# Fitting a helical minibinder to a Bifidobacteriaceae plasmid transfer protein

The site on this Bifidobacteriaceae plasmid transfer protein mixes small nonpolar side chains with exposed backbone and acidic residues. A binder has to cover the nonpolar surface while leaving polar groups either paired or in water. Nothing was measured in a lab: all structures and outcomes here were computed predictions.

Target: MIWPRHKHIEPGSRYVLGSEIANPKIDISVPRTAHLAIIGESNSGKSSVLANLISQEVAAGGEVWFIDLKTGMEAENYAQVLNRKAYDLDEAEALLTDFNAGVDTRAEQWRGKLRSLNDAQAPHRLLVIDEAADMIRSGANKKKSDACVELVRSALSRSRALNCTVVVATQNPRVSTSLPYRSLLLTTLALRLNSKSEAVMAMGEDAVRRGARPWQIPFNRPGDGYLWDAETNSVRFIHVPFVTDDEIHALRRVGGDGDGRSDSDSPVPATPPTSDNRGLLRRPLLRCEMRDENV

Starting binder: MLAQLEQLLEVVEAFLELVKKDRRFARAARRLIRRLRRAVRAQRRIEAAGRENDPAIRREYYREKRRLIREYIRLKFARRRRRS

In silico complex, binder last:
């Protein structure tokens, strides 16, 4: 008996972002494999969009890797569920290198066997880059900044068929100072922006021509936004619901204590044995390194 | 496979704590938790028998996981619409 070759749309293969404002019974979703740009001014609801994506990824049993180059405060809200995190350019470069290596490994394993993967072949891996503009640096940090940007560009170009997805969030829609890889992000959620000019930078002229008006979103409507899909030339006006810190902190991973071995059998050097008995607790997120059990 | 169902169960149990004062959502969350616990027990037996890679068993696993996740997401978004 051979596998059926019918296309199968897996449940949890889409993120529900919110609901259509004109028709709130209609849920609006995007494929989990679609790279997404989330662009909006401060307090426009970007953090609730990220929280909704991350909570759905955790529920689906996928991985969440998080780059927070501003203060780390946003990433720490998810510490109990993150598989990888980076708070500076060195950590981001290492994280991005590993993300791309994971894409390579999946490609080597599956090329010639499937044209695209889903959760049945490998767990979905969601990379979140919060405030993408903070990766763009000048001066002494420019080489490292450029290296990180090229790793993001590589991931965006190569990862969609391999069940790895990149989501970037920023308040700055400009290519040169925030999103140099902008053209590789074909799905955009534009929350409140300050002007038509910013909307065009964020979504392109076609989205604005087709009715996207993020500069007309009232200040008291965080979570309202225009979803643009460049592949279908569609604009949807949606509301993304607010997520409280309590809801974020209630997220859990199985095992409670985390074992740090999140993706494959790449054992980091074990933490020194717990011979230090002065009460310093070990890794809350470190998974057991013991052996080849797939969790 | 088993760990992913256990992960979803943990998520829904945390959701129940958030909605426990709203009888309608708490009841729905408890129903989903019961289904998840049954699914976890069944999957534990399958993996103890070494049968988790049987194609029919994998197909049923992903089908049931799909339905359980969809139910959780619907509850989560329906509750948030009422709060907003």
């Amino acid at each position: 008996m051979i596998w059926p070759r019918h296309k199968h749309i897996e449940p949890g293969s889409r993120y529900v972002l919110g609901s259509e404002i004109a028709n709130p019974k209609i849920d609006i979703s995007v494929p989990r494999t679609a790279h997404l740009a989330i662009i909006g001014e401060s307090n426009s609801g970007k953090s609730s969009v990220l929280a909704n994506l991350i909570s759905q990824e955790v529920a689906a049993g996928g991985e969440v890797w998080f780059i927070d180059l501003k203060t780390g405060m946003e990433a720490e809200n998810y510490a109990q569920v993150l598989n990888r995190k980076a708070y500076d350019l060195d950590e981001a470069e290492a994280l991005l290198t590993d993300f791309n290596a994971g894409v390579d490994t999946r490609a080597e394993q599956w090329r010639g066997k499937l044209r695209s993967l889903n959760d049945a072949q490998a767990p979905h891996r969601l990379l979140v880059i919060d405030e993408a503009a903070d990766m763009i640096r000048s001066g002494a940090n420019k080489k490292k900044s450029d290296a990180c940007v090229e790793l993001v560009r590589s991931a965006l170009s190569r990862s969609r068929a391999l069940n790895c997805t990149v989501v970037v969030a920023t308040q700055n829609p400009r290519v040169s100072t925030s999103l140099p890889y902008r053209s590789l992000l074909l799905t955009t959620l534009a929350l409140r922006l300050n002007s038509k000019s910013e909307a065009v930078m964020a979504m392109g002229e076609d989205a604005v021509r087709r009715g996207a008006r993020p500069w007309q979103i009232p200040f008291n409507r965080p979570g309202d936004g225009y979803l643009w899909d460049a592949e279908t030339n569609s604009v949807r006006f949606i509301h993304v619901p607010f997520v409280t810190d309590d809801e974020i902190h209630a997220l859990r991973r199985v095992g409670g204590d985390g074992d740090g071995r999140s993706d494959s059998d790449s054992p980091v050097p074990a933490t020194p044995p717990t011979s230090d008995n002065r009460g310093l607790l070990r890794r809350p997120l470190l998974r057991c390194e013991m052996r080849d059990e797939n969790v | 496979m088993l760990a992913q169902l256990e992960q979803l169960l943990e998520v829904v149990e945390a959701f129940l704590e958030l909605v426990k004062k709203d009888r309608r959502f708490a009841r729905a969350a408890r129903r989903l938790i019961r289904r998840l616990r049954r699914a976890v027990r069944a999957q534990r037996r399958i993996e103890a028998a070494g049968r988790e890679n049987d194609p029919a068993i994998r197909r049923e696993y992903y089908r049931e996981k799909r339905r359980l996740i969809r139910e959780y997401i619907r509850l989560k978004f329906a509750r948030r619409r009422r709060r907003s």

The 84-residue binder met the target through helices 1 and 3. Each design was compared with the baseline, the best design up to that point.

## 1. K76L/F77W

On binder helix 3, K76 hydrogen-bonded to target S55, and F77 lay against target V16, L17, G18 and P241. The double mutant ranked far better and became the baseline.

In a different pose, L76 only grazed target S55 and E247, while W77 kept the phenylalanine's contacts and added a hydrogen bond to target D27. This comparison alone could not divide the credit.

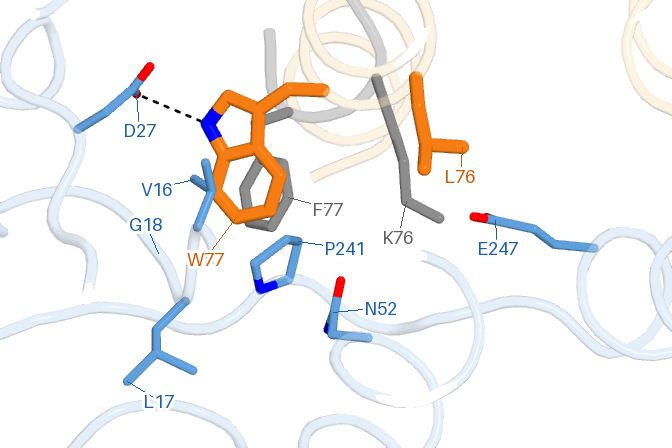
K76L/F77W near target V16, D27, P241 and E247, with old side chains gray, new ones orange and target residues blue. Here and below, any dashes link polar atoms that lie close in one sampled model; some don't hold up in repeat predictions, and the text doesn't count them.

## 2. R80Y

Binder R80, on helix 3, hydrogen-bonded to target N52 and S55, rested on P241 and formed a salt bridge with E247. Tyrosine ranked far worse and was dropped.

The binder docked differently, with Y80 against target S55, P241, V243 and E247. Ring packing apparently could not replace arginine's charge and hydrogen bonds.

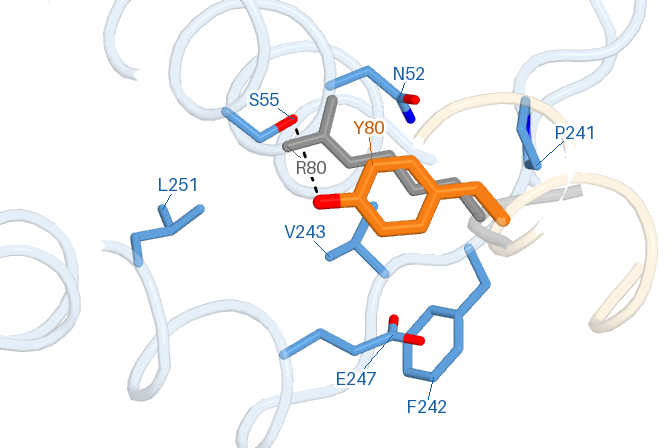
R80Y near target N52, S55 and E247, with the old binder laid onto the new pose.

## 3. R70I/R82W

In helix 3, binder R70 touched target P11, while R82 had no lasting partner. The pair ranked worse, so neither was kept.

The pose changed, and neither new side chain made steady contact. Exposing nonpolar groups may have been costly, but the mutations were not separated.

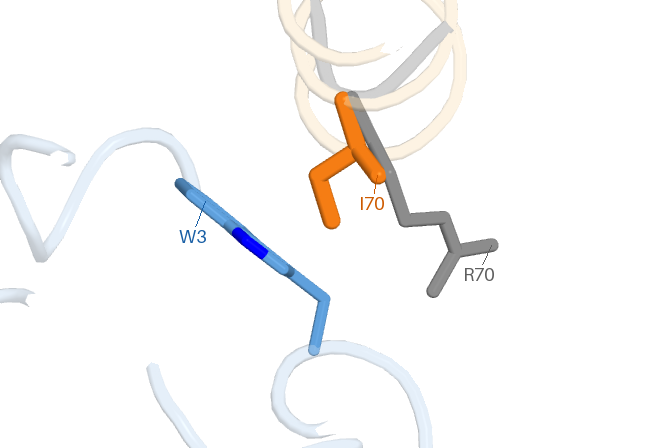
R70I near target W3, with the old binder laid onto the new pose.

## 4. A78E

Binder A78, also on helix 3, made no consistent contact with the target. With glutamate there, the design ranked worse and was set aside.

E78 found no partner either. As the pose shifted, binder R83 gained a salt bridge to target E247, while binder R80 lost its packing on target N52. These changes offered no clear explanation.

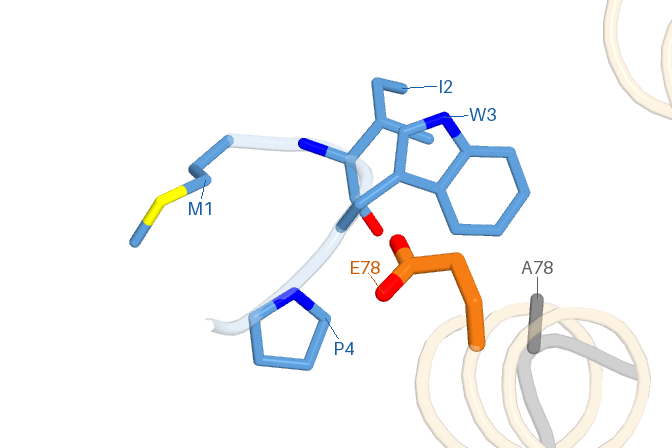
A78E with target M1, I2, W3 and P4.

## 5. L76K

This mutation restored lysine where binder L76 brushed target S55 and E247, leaving W77 in place. It ranked far worse, and leucine stayed.

No reliable pose emerged, so W77 alone could not sustain the gain of design 1. Leucine may have helped by favoring the helix, or by sparing a charged group partial burial.

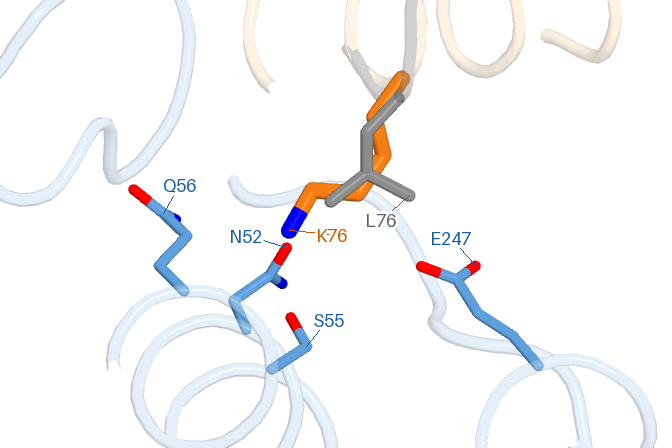
L76K near target N52, S55, Q56 and E247, with the variant laid onto the earlier pose.

## 6. V11I

On helix 1, binder V11 sat against target A59 and V254. Isoleucine ranked far worse and was not retained.

I11 touched target V58 instead, in a different pose. The fit was probably too close to admit another carbon.

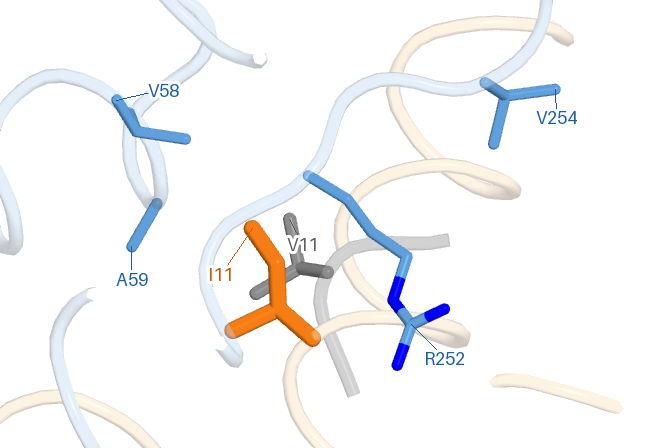
V11I among target V58, A59, R252 and V254.

## 7. R80Q

Glutamine replaced binder R80, the partner of target N52, S55, P241 and E247. The result ranked far worse, leaving the baseline unchanged.

The complex could not be placed with confidence. Glutamine can hydrogen-bond but is shorter and neutral. Together with tyrosine, it suggested that this position needed arginine's charge and reach.

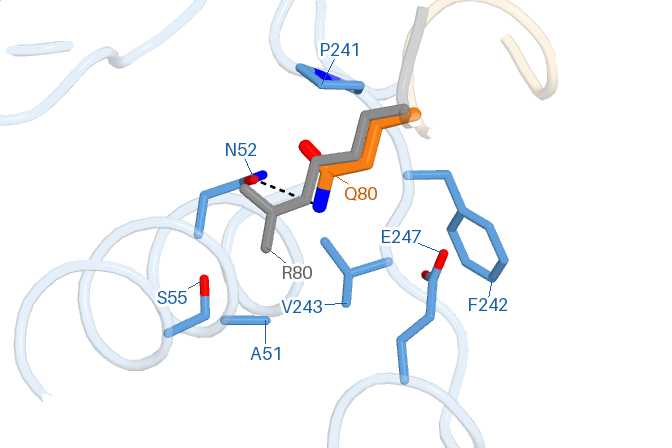
R80Q near target N52, S55, P241 and E247.

## 8. W77F

Binder W77 covered target V16, L17, G18 and P241 and hydrogen-bonded to D27. Returning to phenylalanine ranked better and gave a new baseline.

F77 packed against target V16 and P241, and a shift brought binder I73 onto V16 too. The smaller ring seemingly let the helix seat better, even without the hydrogen bond. Only K76L now differed from the start, which isolated it as the helpful mutation of design 1.

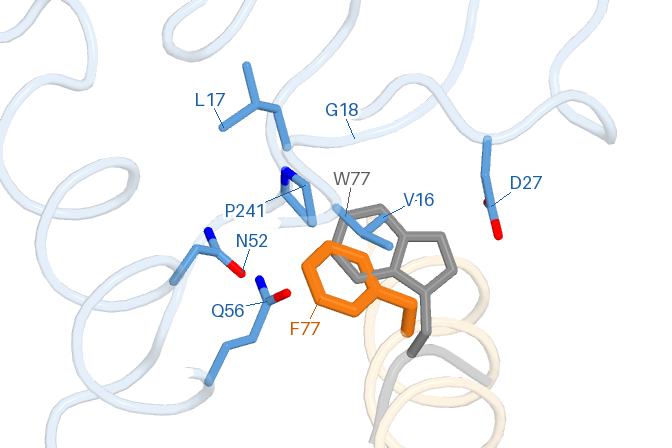
W77F near target V16, G18, D27 and P241.

## 9. L8E

Binder L8, on helix 1, leaned on target A59. Glutamate ranked about the same, and L8 remained.

E8 barely reached A59, while binder Q7 gained contacts with target G61, R252 and R253. Either the leucine contributed little or the adjustment compensated for it.

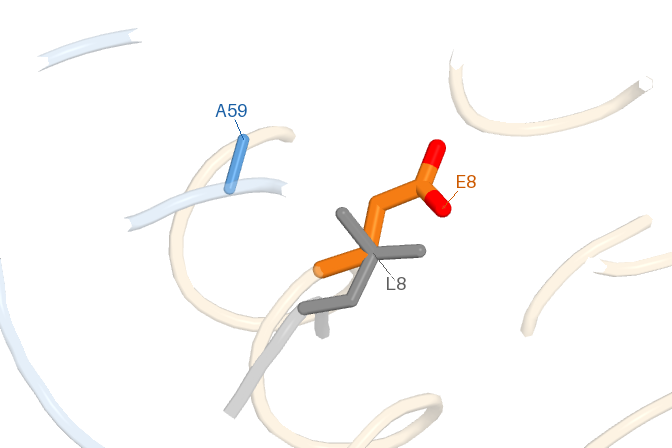
L8E beside target A59.

## 10. R58T

From helix 3, binder R58 hydrogen-bonded to the backbone of target A120. Threonine left the ranking essentially unchanged and was not adopted.

T58 had no steady contact, and binder Q7 changed partners as the pose shifted. The lost bond was probably exposed enough for water to replace it cheaply.

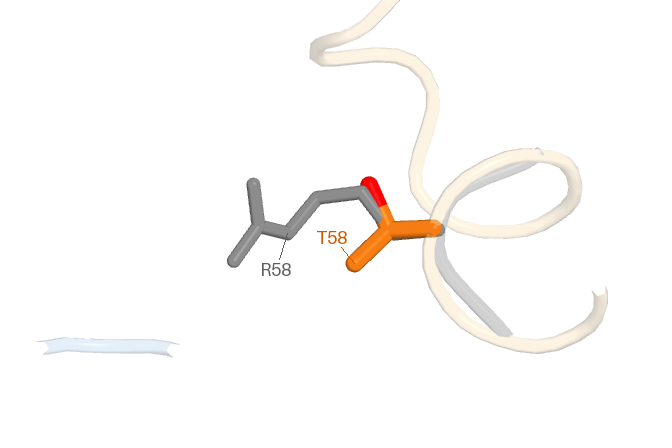
R58T, with the old binder laid onto the new pose and no target residue close enough to draw.

## 11. I69V

Binder I69, on helix 3, packed against target A60. The valine design ranked better and took over as the baseline.

After a shift, V69 touched both target A59 and A60. A shorter side chain likely allowed a closer approach to these alanines.

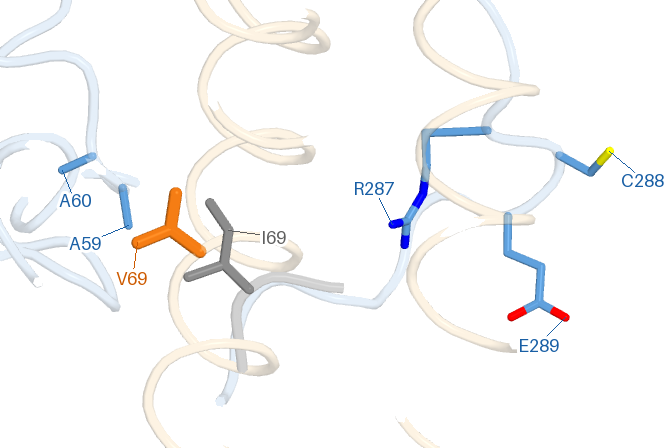
I69V with target A59, A60, R287, C288 and E289.

## 12. K65H

One turn away, binder K65 hydrogen-bonded to the backbone of target A60. Histidine ranked better and was carried forward.

H65 packed on A60 instead. Binder Q7 gained contacts with target R252 and R253, while binder V69 lost target A59. A compact ring may have suited this surface better than a flexible charged chain, though the wider shift could also have contributed.

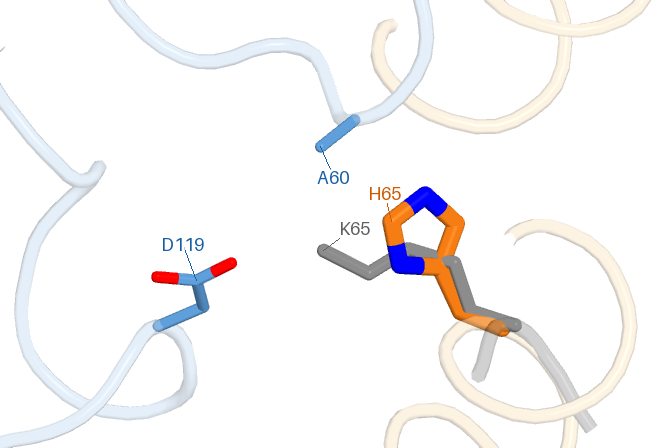
K65H near target A60 and D119.

## 13. L18I

Binder L18, on helix 1, lay against target E247 and A250. Isoleucine ranked about level with the baseline, which kept leucine.

I18 retained only the E247 contact, suggesting some tolerance for shape at this position.

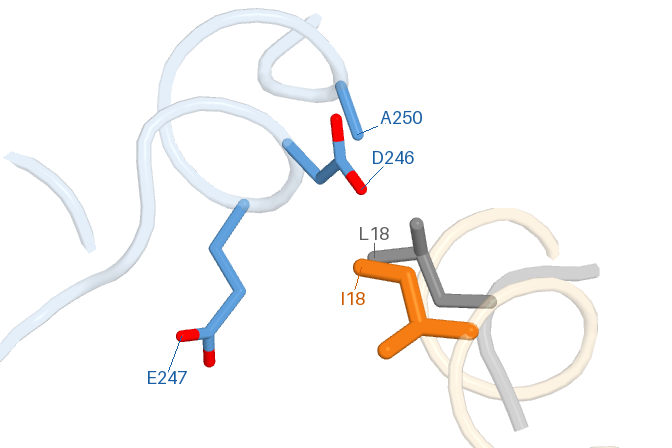
L18I near target D246, E247 and A250.

## 14. R81E

Binder R81, on helix 3, formed a salt bridge with target D27. The charge reversal ranked much the same and was not kept.

E81 sat near the like-charged D27 and packed on target P241. Water may have screened these charges, making the original bridge dispensable.

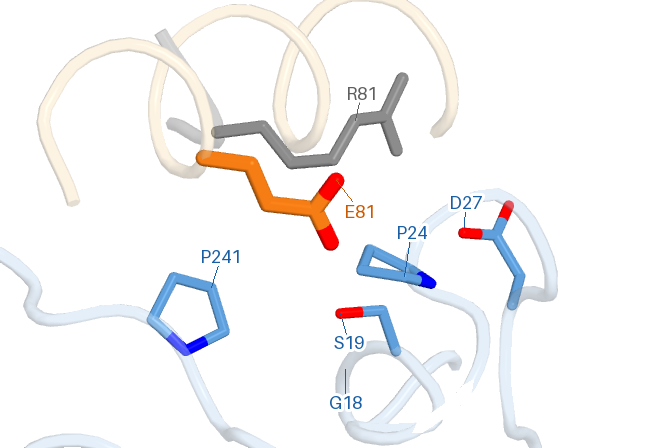
R81E near target P24, D27 and P241.

## The resulting design

The best design came from design 12 and carried K65H/I69V/K76L. It ranked far better than the start, with a confidently predicted interface.

Final binder: MLAQLEQLLEVVEAFLELVKKDRRFARAARRLIRRLRRAVRAQRRIEAAGRENDPAIRREYYREHRRLVREYIRLLFARRRRRS

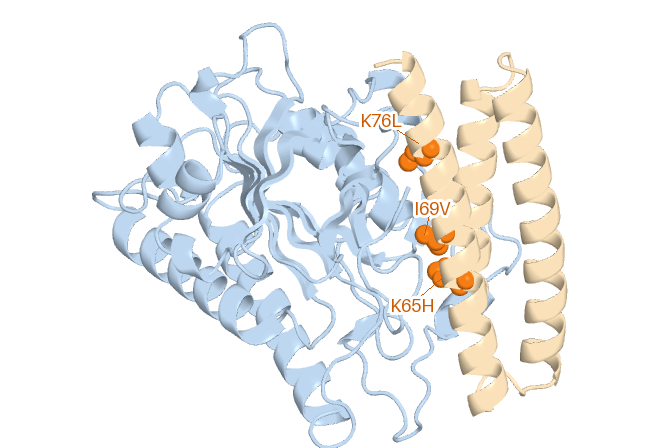
The final complex, with the target pale blue, the binder pale orange and side chains that differ from the start as orange spheres.

## What this target wants

The predictions favored compact side chains facing target V58, A59 and A60: valine at binder positions 11 and 69, and histidine at 65. They also favored leucine at binder 76, despite its light contact, and phenylalanine at 77 over target V16 and P241. The key polar residue appeared to be binder R80, linking target N52, S55 and E247. Binder positions 8, 18, 58 and 81 each tolerated the substitution tried.

The models argued against replacing R80 with a neutral residue, restoring lysine at 76, and adding bulk at 11, 69 or 77. A78E and the R70I/R82W pair were also disfavored, although none of those new side chains held a steady contact with the target.